Substitutions in a minibinder against a carboxymuconolactone decarboxylase family protein

The target was a carboxymuconolactone decarboxylase family protein from Actinomycetota, with this sequence: MSIDQTIDTTAAVAIKARMPHPAFLLEGGFDAIAALSGVAASTDLPQDLLHMVHLRASQINGCSWCTIEHSKEMRADGAGDERVFGVAAWREAPFFTPRERAALALTEALTRIADKVDPVSDELWDEVSAQFDRRQLSALILAISAINVWNRINVAIRQPAGQR

The site lay mostly on the target's helices, and an 84-residue minibinder faced it with its own first and second helices. The starting binder had this sequence: SMEAAVKELEEFIKKNKRDIVDHFTGSETAKLFYLGYLAKKKPSKKLFAAIAEVLEKIIERPGEPFKNPEELKRVIELIKKMAQ

The two are predicted to dock like this:
Amino acid sequence: MSIDQTIDTTAAVAIKARMPHPAFLLEGGFDAIAALSGVAASTDLPQDLLHMVHLRASQINGCSWCTIEHSKEMRADGAGDERVFGVAAWREAPFFTPRERAALALTEALTRIADKVDPVSDELWDEVSAQFDRRQLSALILAISAINVWNRINVAIRQPAGQR
Amino acid sequence: SMEAAVKELEEFIKKNKRDIVDHFTGSETAKLFYLGYLAKKKPSKKLFAAIAEVLEKIIERPGEPFKNPEELKRVIELIKKMAQ
């Protein structure tokens, strides 16, 4: 039995969203955020990389709904358990390519943006610039930005995992 | 006409937004909304081809059926016609 399929008919603790999702409550809200996410998804940046980026940002921001969804997306891309579980601790995991590691590093820097002044160092910038052309790097930055928008909304309202 | 197809797509998305979110992946949903946004600004055969590709990929997903499957199929056929 997968953890997701049957456990969710009976919650271990009661968790409810604080309010209806703001992006659905305000007309056009969902459409605008979804379209922003779609800019990156409509480039030649690999879709499996985007799912990995979404997962890492979601783990850092503590969005349970997003973490579960993007883990499922990585599985659907064909990632084994080790790759999905290892995203949270990717630095010591030997199964992420230099390109994936650059994307994950940028994701962490931009998601933890308030943790230090000048969070994207020249070294990090050189690393991502070596792995991604200008168009791909633009898509990556927008993808990280967009997932942080989704994460913030879900965290603010305590959107439970496994519920829509 | 292309304009009529865009309106049909727009109405379909508006009517079925919750079901799209519930049944499609996040990336498929994101693509659909972006391409729809672009098609509203300037429809083209190329955009309709991309939209059809996303819609067909979405319908191929295993799991619980889309709430309005006949409407989904009709919109897919309309979009495919505009892409030809």

All structures and binding effects here are model predictions, and experiments might show otherwise. Each variant was made from the best design so far and compared with it.

Changing binder Phe24 to Leu, in the loop between the first two helices, left predicted affinity about the same. Neither side chain made a lasting contact with the target, although binder Asp22 no longer rested against target Arg164. The substitution was not kept.

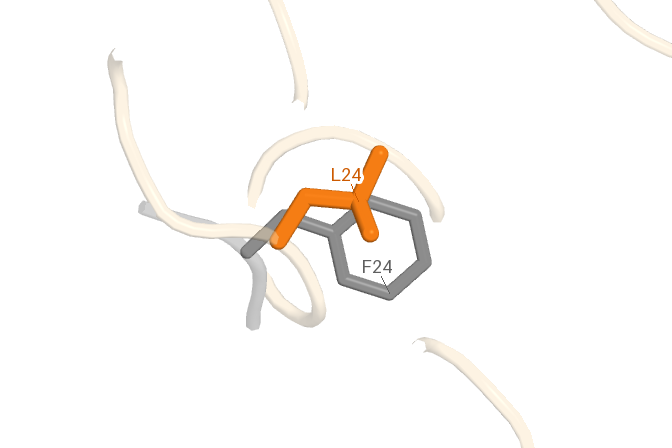
Binder Phe24 to Leu, with the old side chain gray and the new one orange; target residues, blue in close-ups, are too distant to appear here. Only one of the repeated predictions is pictured each time, with dashes for its possible hydrogen bonds; only those that persist from model to model count as bonds in the text.

Lys31 to Ser, in the binder's second helix, was predicted to weaken binding greatly. The lysine had lain against target Ala41, and with serine the binder could not be placed reliably. Serine may have been too short to reach this part of the target.

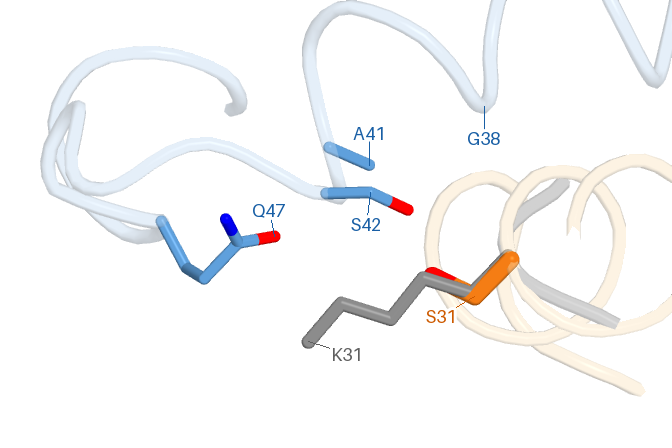
Binder Lys31 to Ser, laid onto the earlier pose, with target Ala41, Ser42 and Gln47.

A variant combining Gly26 to Lys, Lys31 to Ile and Phe33 to Glu, all in the binder's second helix, was far less likely to bind, by the model. The Gly26 backbone had hydrogen bonded to target Glu73, Lys31 had met target Ala41, and Phe33 had covered target Phe30, Asp31 and Ala34. No dependable binding arrangement remained, and the loss could not be assigned to any one substitution.

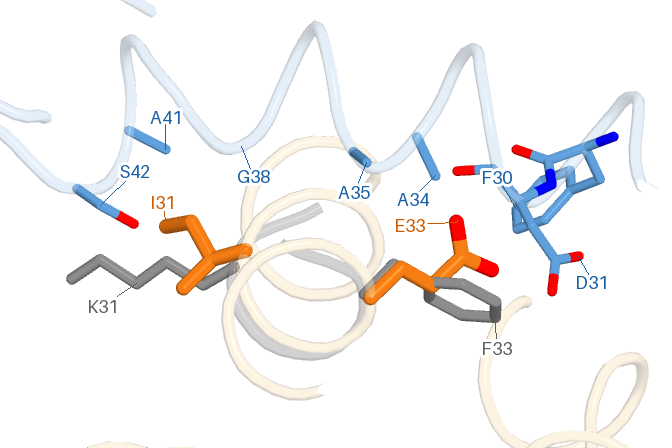
Binder Phe33 to Glu and Lys31 to Ile, laid onto the earlier pose, with target Phe30, Asp31, Ala34 and Ala41.

With binder Phe33 to Lys alone, predicted affinity decreased sharply. The binder's position became uncertain, even though lysine might in principle have paired with target Asp31. This suggested that the patch around target Phe30 and Ala34 needed the broad nonpolar face of the ring.

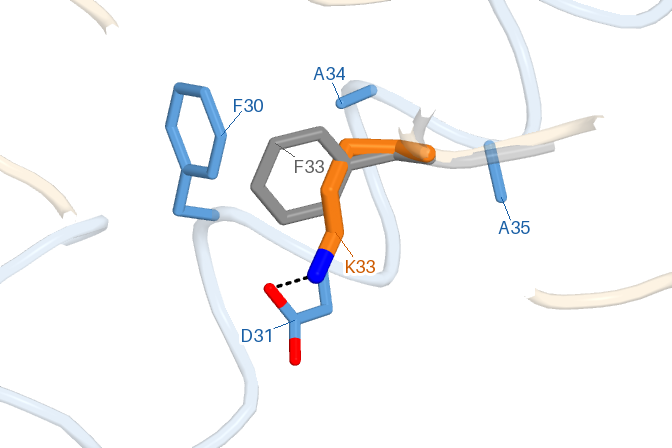
Binder Phe33 to Lys, with target Phe30, Asp31, Ala34 and Ala35.

Binder Lys31 to Leu was predicted to weaken binding. Leucine might have suited the methyl group of target Ala41, which the lysine had touched, but no convincing complex formed. Nonpolar bulk apparently could not replace lysine's reach or charged tip.

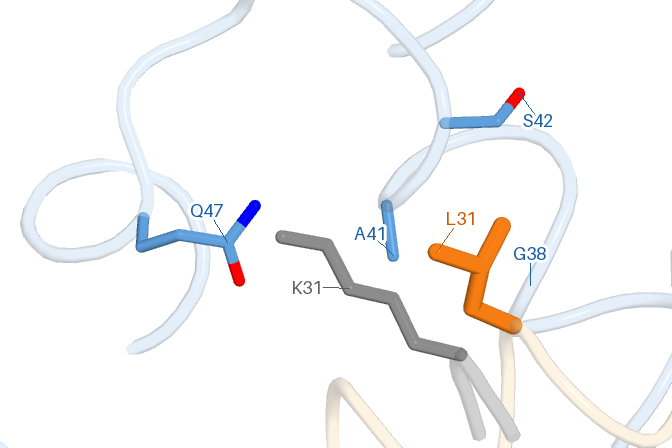
Binder Lys31 to Leu, with target Gly38, Ala41, Ser42 and Gln47.

Tyr34 to Phe, in the binder's second helix, made little difference to predicted affinity. Both rings lay across target Ala35, Gly38, Val39 and Ser42, where the absence of a side chain on glycine leaves room for a flat group. The hydroxyl seemed dispensable, and the starting design remained the best so far.

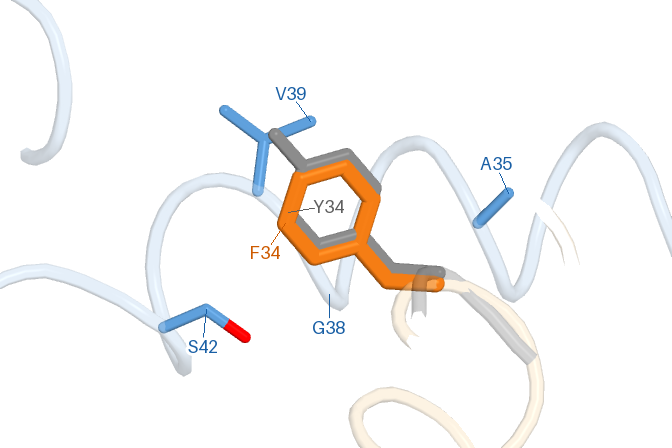
Binder Tyr34 to Phe, with target Ala35, Gly38, Val39 and Ser42.

After binder Lys31 to Arg, the design was about as likely to bind, by the model. Arginine exchanged the contact with target Ala41 for a hydrogen bond to target Ser42, while binder Asp22 lost its packing against target Arg164. Taken with serine and leucine, this pointed to a preference for a long, positively charged side chain. Arginine was not carried forward.

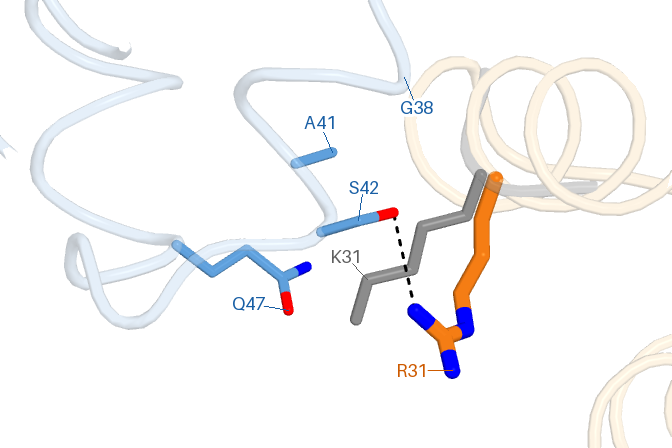
Binder Lys31 to Arg, with target Ala41, Ser42 and Gln47.

Together, binder Ala30 to Glu, Lys31 to Ile and Phe33 to Gln caused a large decrease in predicted affinity. Ala30 had sat against target Ser37, on the same helix face as the other two, and the variant found no reliable placement. Crowding at position 30, the lost lysine and the lost ring could each have contributed.

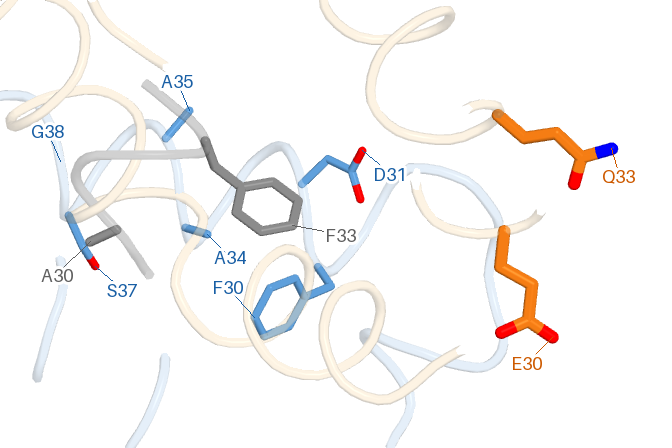
Binder Phe33 to Gln and Ala30 to Glu, laid onto the earlier pose, with target Phe30, Asp31, Ala34 and Ser37.

Asp22 to Lys, in the binder's first helix, increased predicted affinity and was carried forward. The aspartate had leaned on target Arg164 and formed a salt bridge with it, whereas lysine had no persistent partner. The contacts therefore did not explain the gain, but the salt bridge was evidently not required.

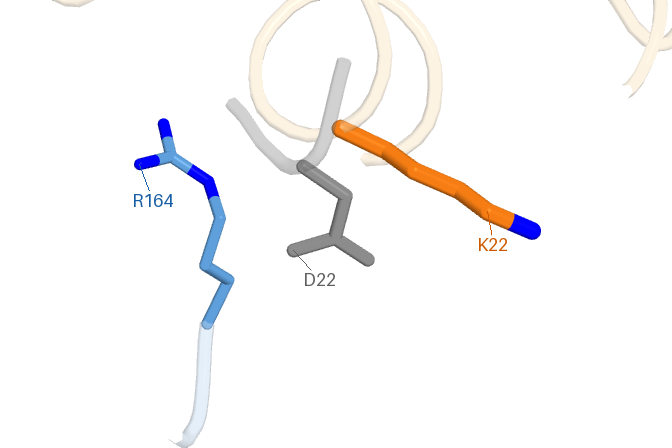
Binder Asp22 to Lys, with target Arg164.

Binder Ala30 to Thr made the design much less likely to bind, by the model. Alanine's methyl group had fitted against target Ser37, and with threonine the complex was poorly defined. The helices probably approached too closely here to admit a branched side chain.

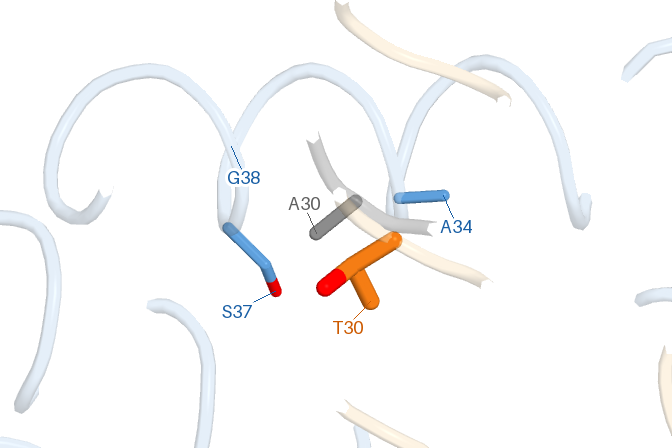
Binder Ala30 to Thr, with target Ala34, Ser37 and Gly38.

Arg18 to Val, in the binder's first helix, was predicted to weaken binding severely. Arginine had rested on target Phe24, and the valine variant could not be positioned with confidence. A short, branched residue may have failed to reach that ring, and valine also suits helices less well.

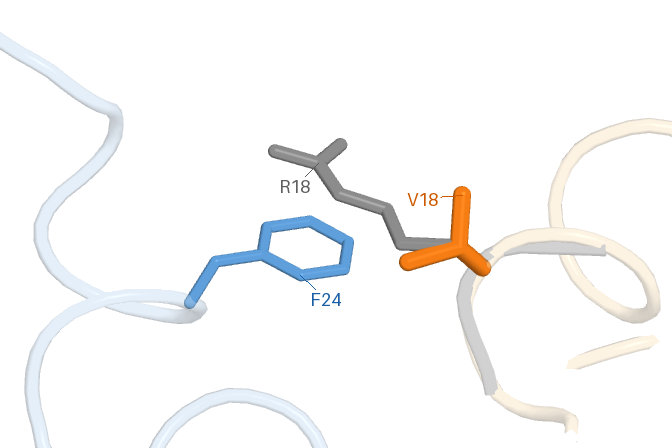
Binder Arg18 to Val, laid onto the earlier pose, with target Phe24.

When binder Phe24 to Leu, Gly26 to Phe and Tyr37 to Phe were combined, predicted affinity decreased greatly. Gly26 had only grazed target Glu73, and neither the binder's Phe24 nor its second-helix Tyr37 had held a stable contact. These sparse contacts did not explain why the variant lacked a trustworthy placement.

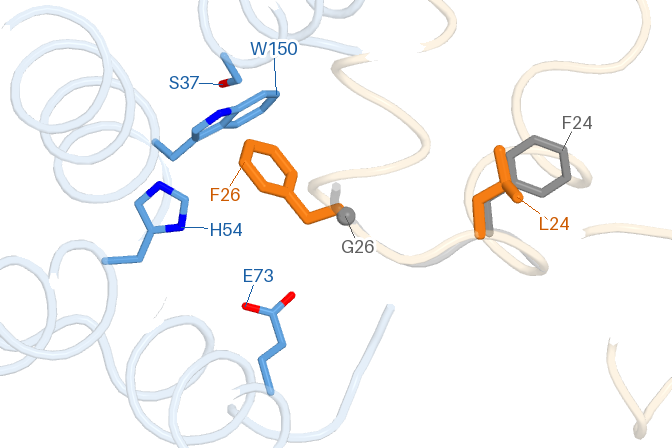
Binder Gly26 to Phe and Phe24 to Leu, laid onto the earlier pose, with target Ser37, His54, Glu73 and Trp150.

Binder Gly26 to Phe alone greatly increased predicted affinity, giving a new best design so far. Where glycine had brushed target Glu73, the ring nestled among target Ser37, His54, Glu69, His70, Ile147 and Trp150, and the backbone hydrogen bonded to Glu69. Nearby, binder Phe24 gained a backbone hydrogen bond to target Arg164, and binder Thr25 touched and hydrogen bonded to target Glu73. The ring probably filled a partly aromatic pocket that glycine had left empty. The preceding variant's loss thus seemed to involve its other substitutions or their combination with this one.

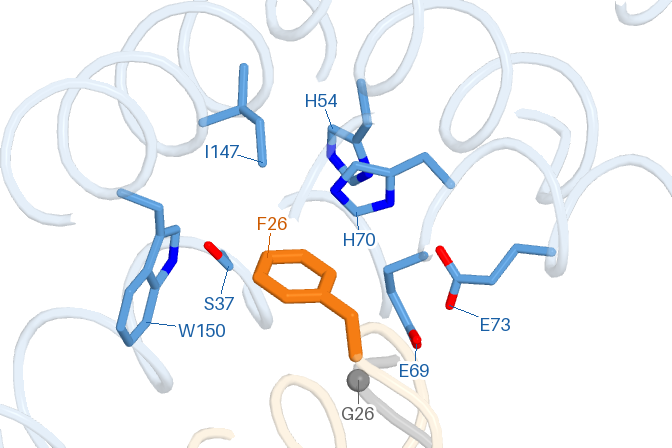
Binder Gly26 to Phe, with target Ser37, His54, Glu69, His70, Ile147 and Trp150.

Binder Phe24 to Leu, Tyr34 to Phe and Gly36 to Tyr were together predicted to strengthen binding, and all three were kept. Leu24 preserved the backbone hydrogen bond to target Arg164, Phe34 covered the same surface as tyrosine, and Tyr36, in the second helix, just reached target Asp31. Binder Val21 lost its backbone hydrogen bond to target Arg164, and binder Thr25 lost its contacts with target Glu73. The first two substitutions had been neutral in the starting design, but Tyr36 was never tested alone, so the source of the gain remained unresolved.

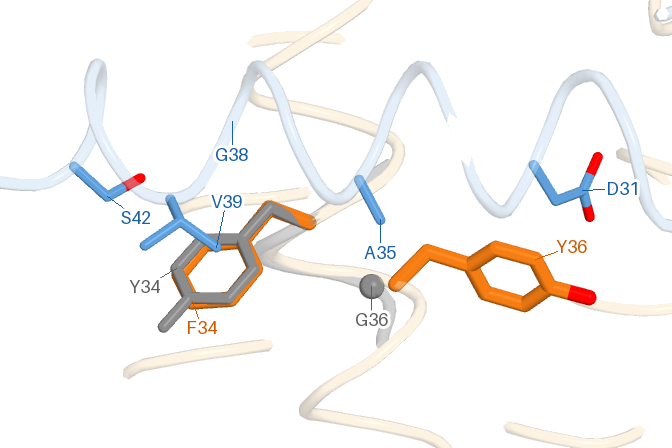
Binder Tyr34 to Phe and Gly36 to Tyr, with target Asp31, Ala35, Gly38, Val39 and Ser42.

The variant with binder Arg18 to Glu, Ala30 to Gln and Val54 to Ile was far less likely to bind, by the model. Arg18 and Ala30 had met target Phe24 and Ser37, respectively, while Val54, in the third helix, had no regular target partner. No credible complex emerged. Crowding by glutamine would agree with the threonine result, although it was not isolated.

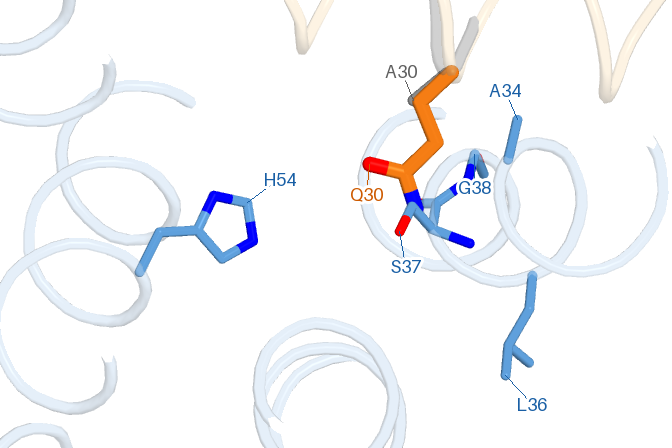
Binder Ala30 to Gln, laid onto the earlier pose, with target Ala34, Ser37, Gly38 and His54.

Combining binder Arg18 to Lys, Phe26 to Ser and Ala30 to Leu sharply decreased predicted affinity. The binder sat differently on the target, with Lys18 making no sustained contact, Ser26 hydrogen bonding to target Gln159, and Leu30 lying against target His21, Phe24, Trp65 and Gln159. Removing the ring from its pocket while enlarging position 30 may have dislodged the binder, and the new contacts did not appear to compensate.

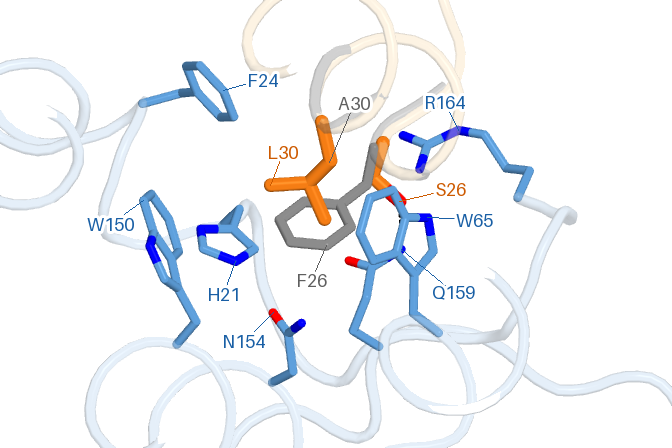
Binder Phe26 to Ser and Ala30 to Leu, with the old binder laid onto the new pose beside target His21, Phe24, Trp65 and Gln159.

Binder Lys22 to Glu was predicted to weaken binding greatly. Lysine had made only glancing contact with target Arg164, and glutamate, despite its potential for a salt bridge, left the binder's placement in doubt. Both acidic residues had now fared worse than lysine, which suggested a broader electrostatic effect that direct contacts did not reveal.

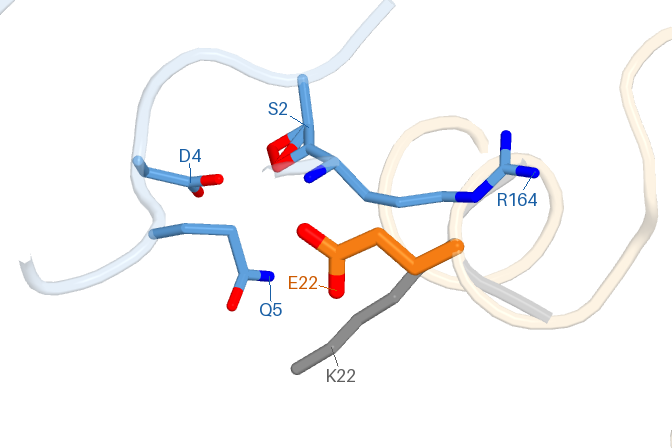
Binder Lys22 to Glu, laid onto the earlier pose, with target Ser2, Asp4, Gln5 and Arg164.

With binder Arg18 to Met, Ala30 to Ser and Val54 to Ile, predicted affinity was essentially unchanged. Met18 still lay on target Phe24, Ser30 still fitted against target Ser37, and Ile54 had no consistent target contact. Binder Lys31 gained contact with target Ala41 and a hydrogen bond to target Gln47, while binder Val21 lost touch with target Phe24. A long, unbranched residue at 18 and a small one at 30 seemed acceptable in this combination, but the substitutions were not kept.

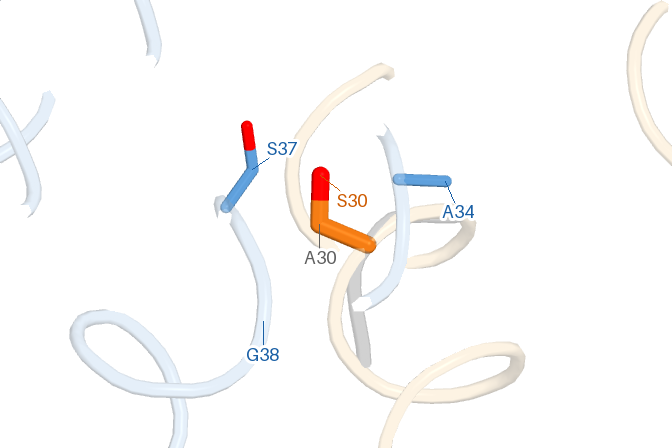
Binder Ala30 to Ser, with target Ala34, Ser37 and Gly38.

The best design overall carried Asp22 to Lys, Phe24 to Leu, Gly26 to Phe, Tyr34 to Phe and Gly36 to Tyr. Its interface was confidently modelled, and its predicted affinity was far higher than that of the start. Its sequence was: SMEAAVKELEEFIKKNKRDIVKHLTFSETAKLFFLYYLAKKKPSKKLFAAIAEVLEKIIERPGEPFKNPEELKRVIELIKKMAQ

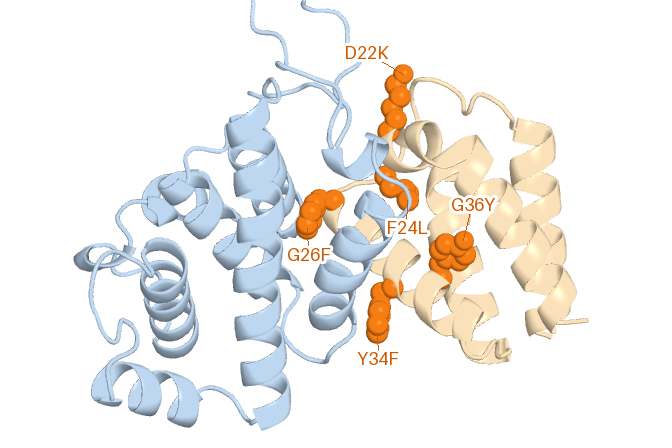
The final complex, with the target pale blue, the binder pale orange and the side chains that differ from the start as orange spheres.

The predictions favored an aromatic ring at binder position 26, in the pocket lined by target His54, His70, Ile147 and Trp150. They also favored Phe at 33, against target Phe30 and Ala34, and either Phe or Tyr at 34, over target Gly38 and Val39. Position 30 suited a small residue, Ala or possibly Ser, and position 18 a long one able to reach target Phe24, Arg or possibly Met. Lys or Arg was preferred at 31 and Lys at 22, although neither position held a firm contact in the final complex.

Several binder residues that were never varied completed the modelled interface. Lys17 and Val21 lay on target Phe24 and Phe30, Lys17 formed a salt bridge with target Asp31, Thr29 met target Phe30, and Ser27 hydrogen bonded to target His51 and Glu73. Binder position 24 reached target Arg164 through a backbone hydrogen bond with either Phe or Leu. The predictions argued against acidic residues at binder position 22, branching and probably bulk at 30, Val at 18, Ser or Leu at 31, and a charged residue in place of the ring at 33.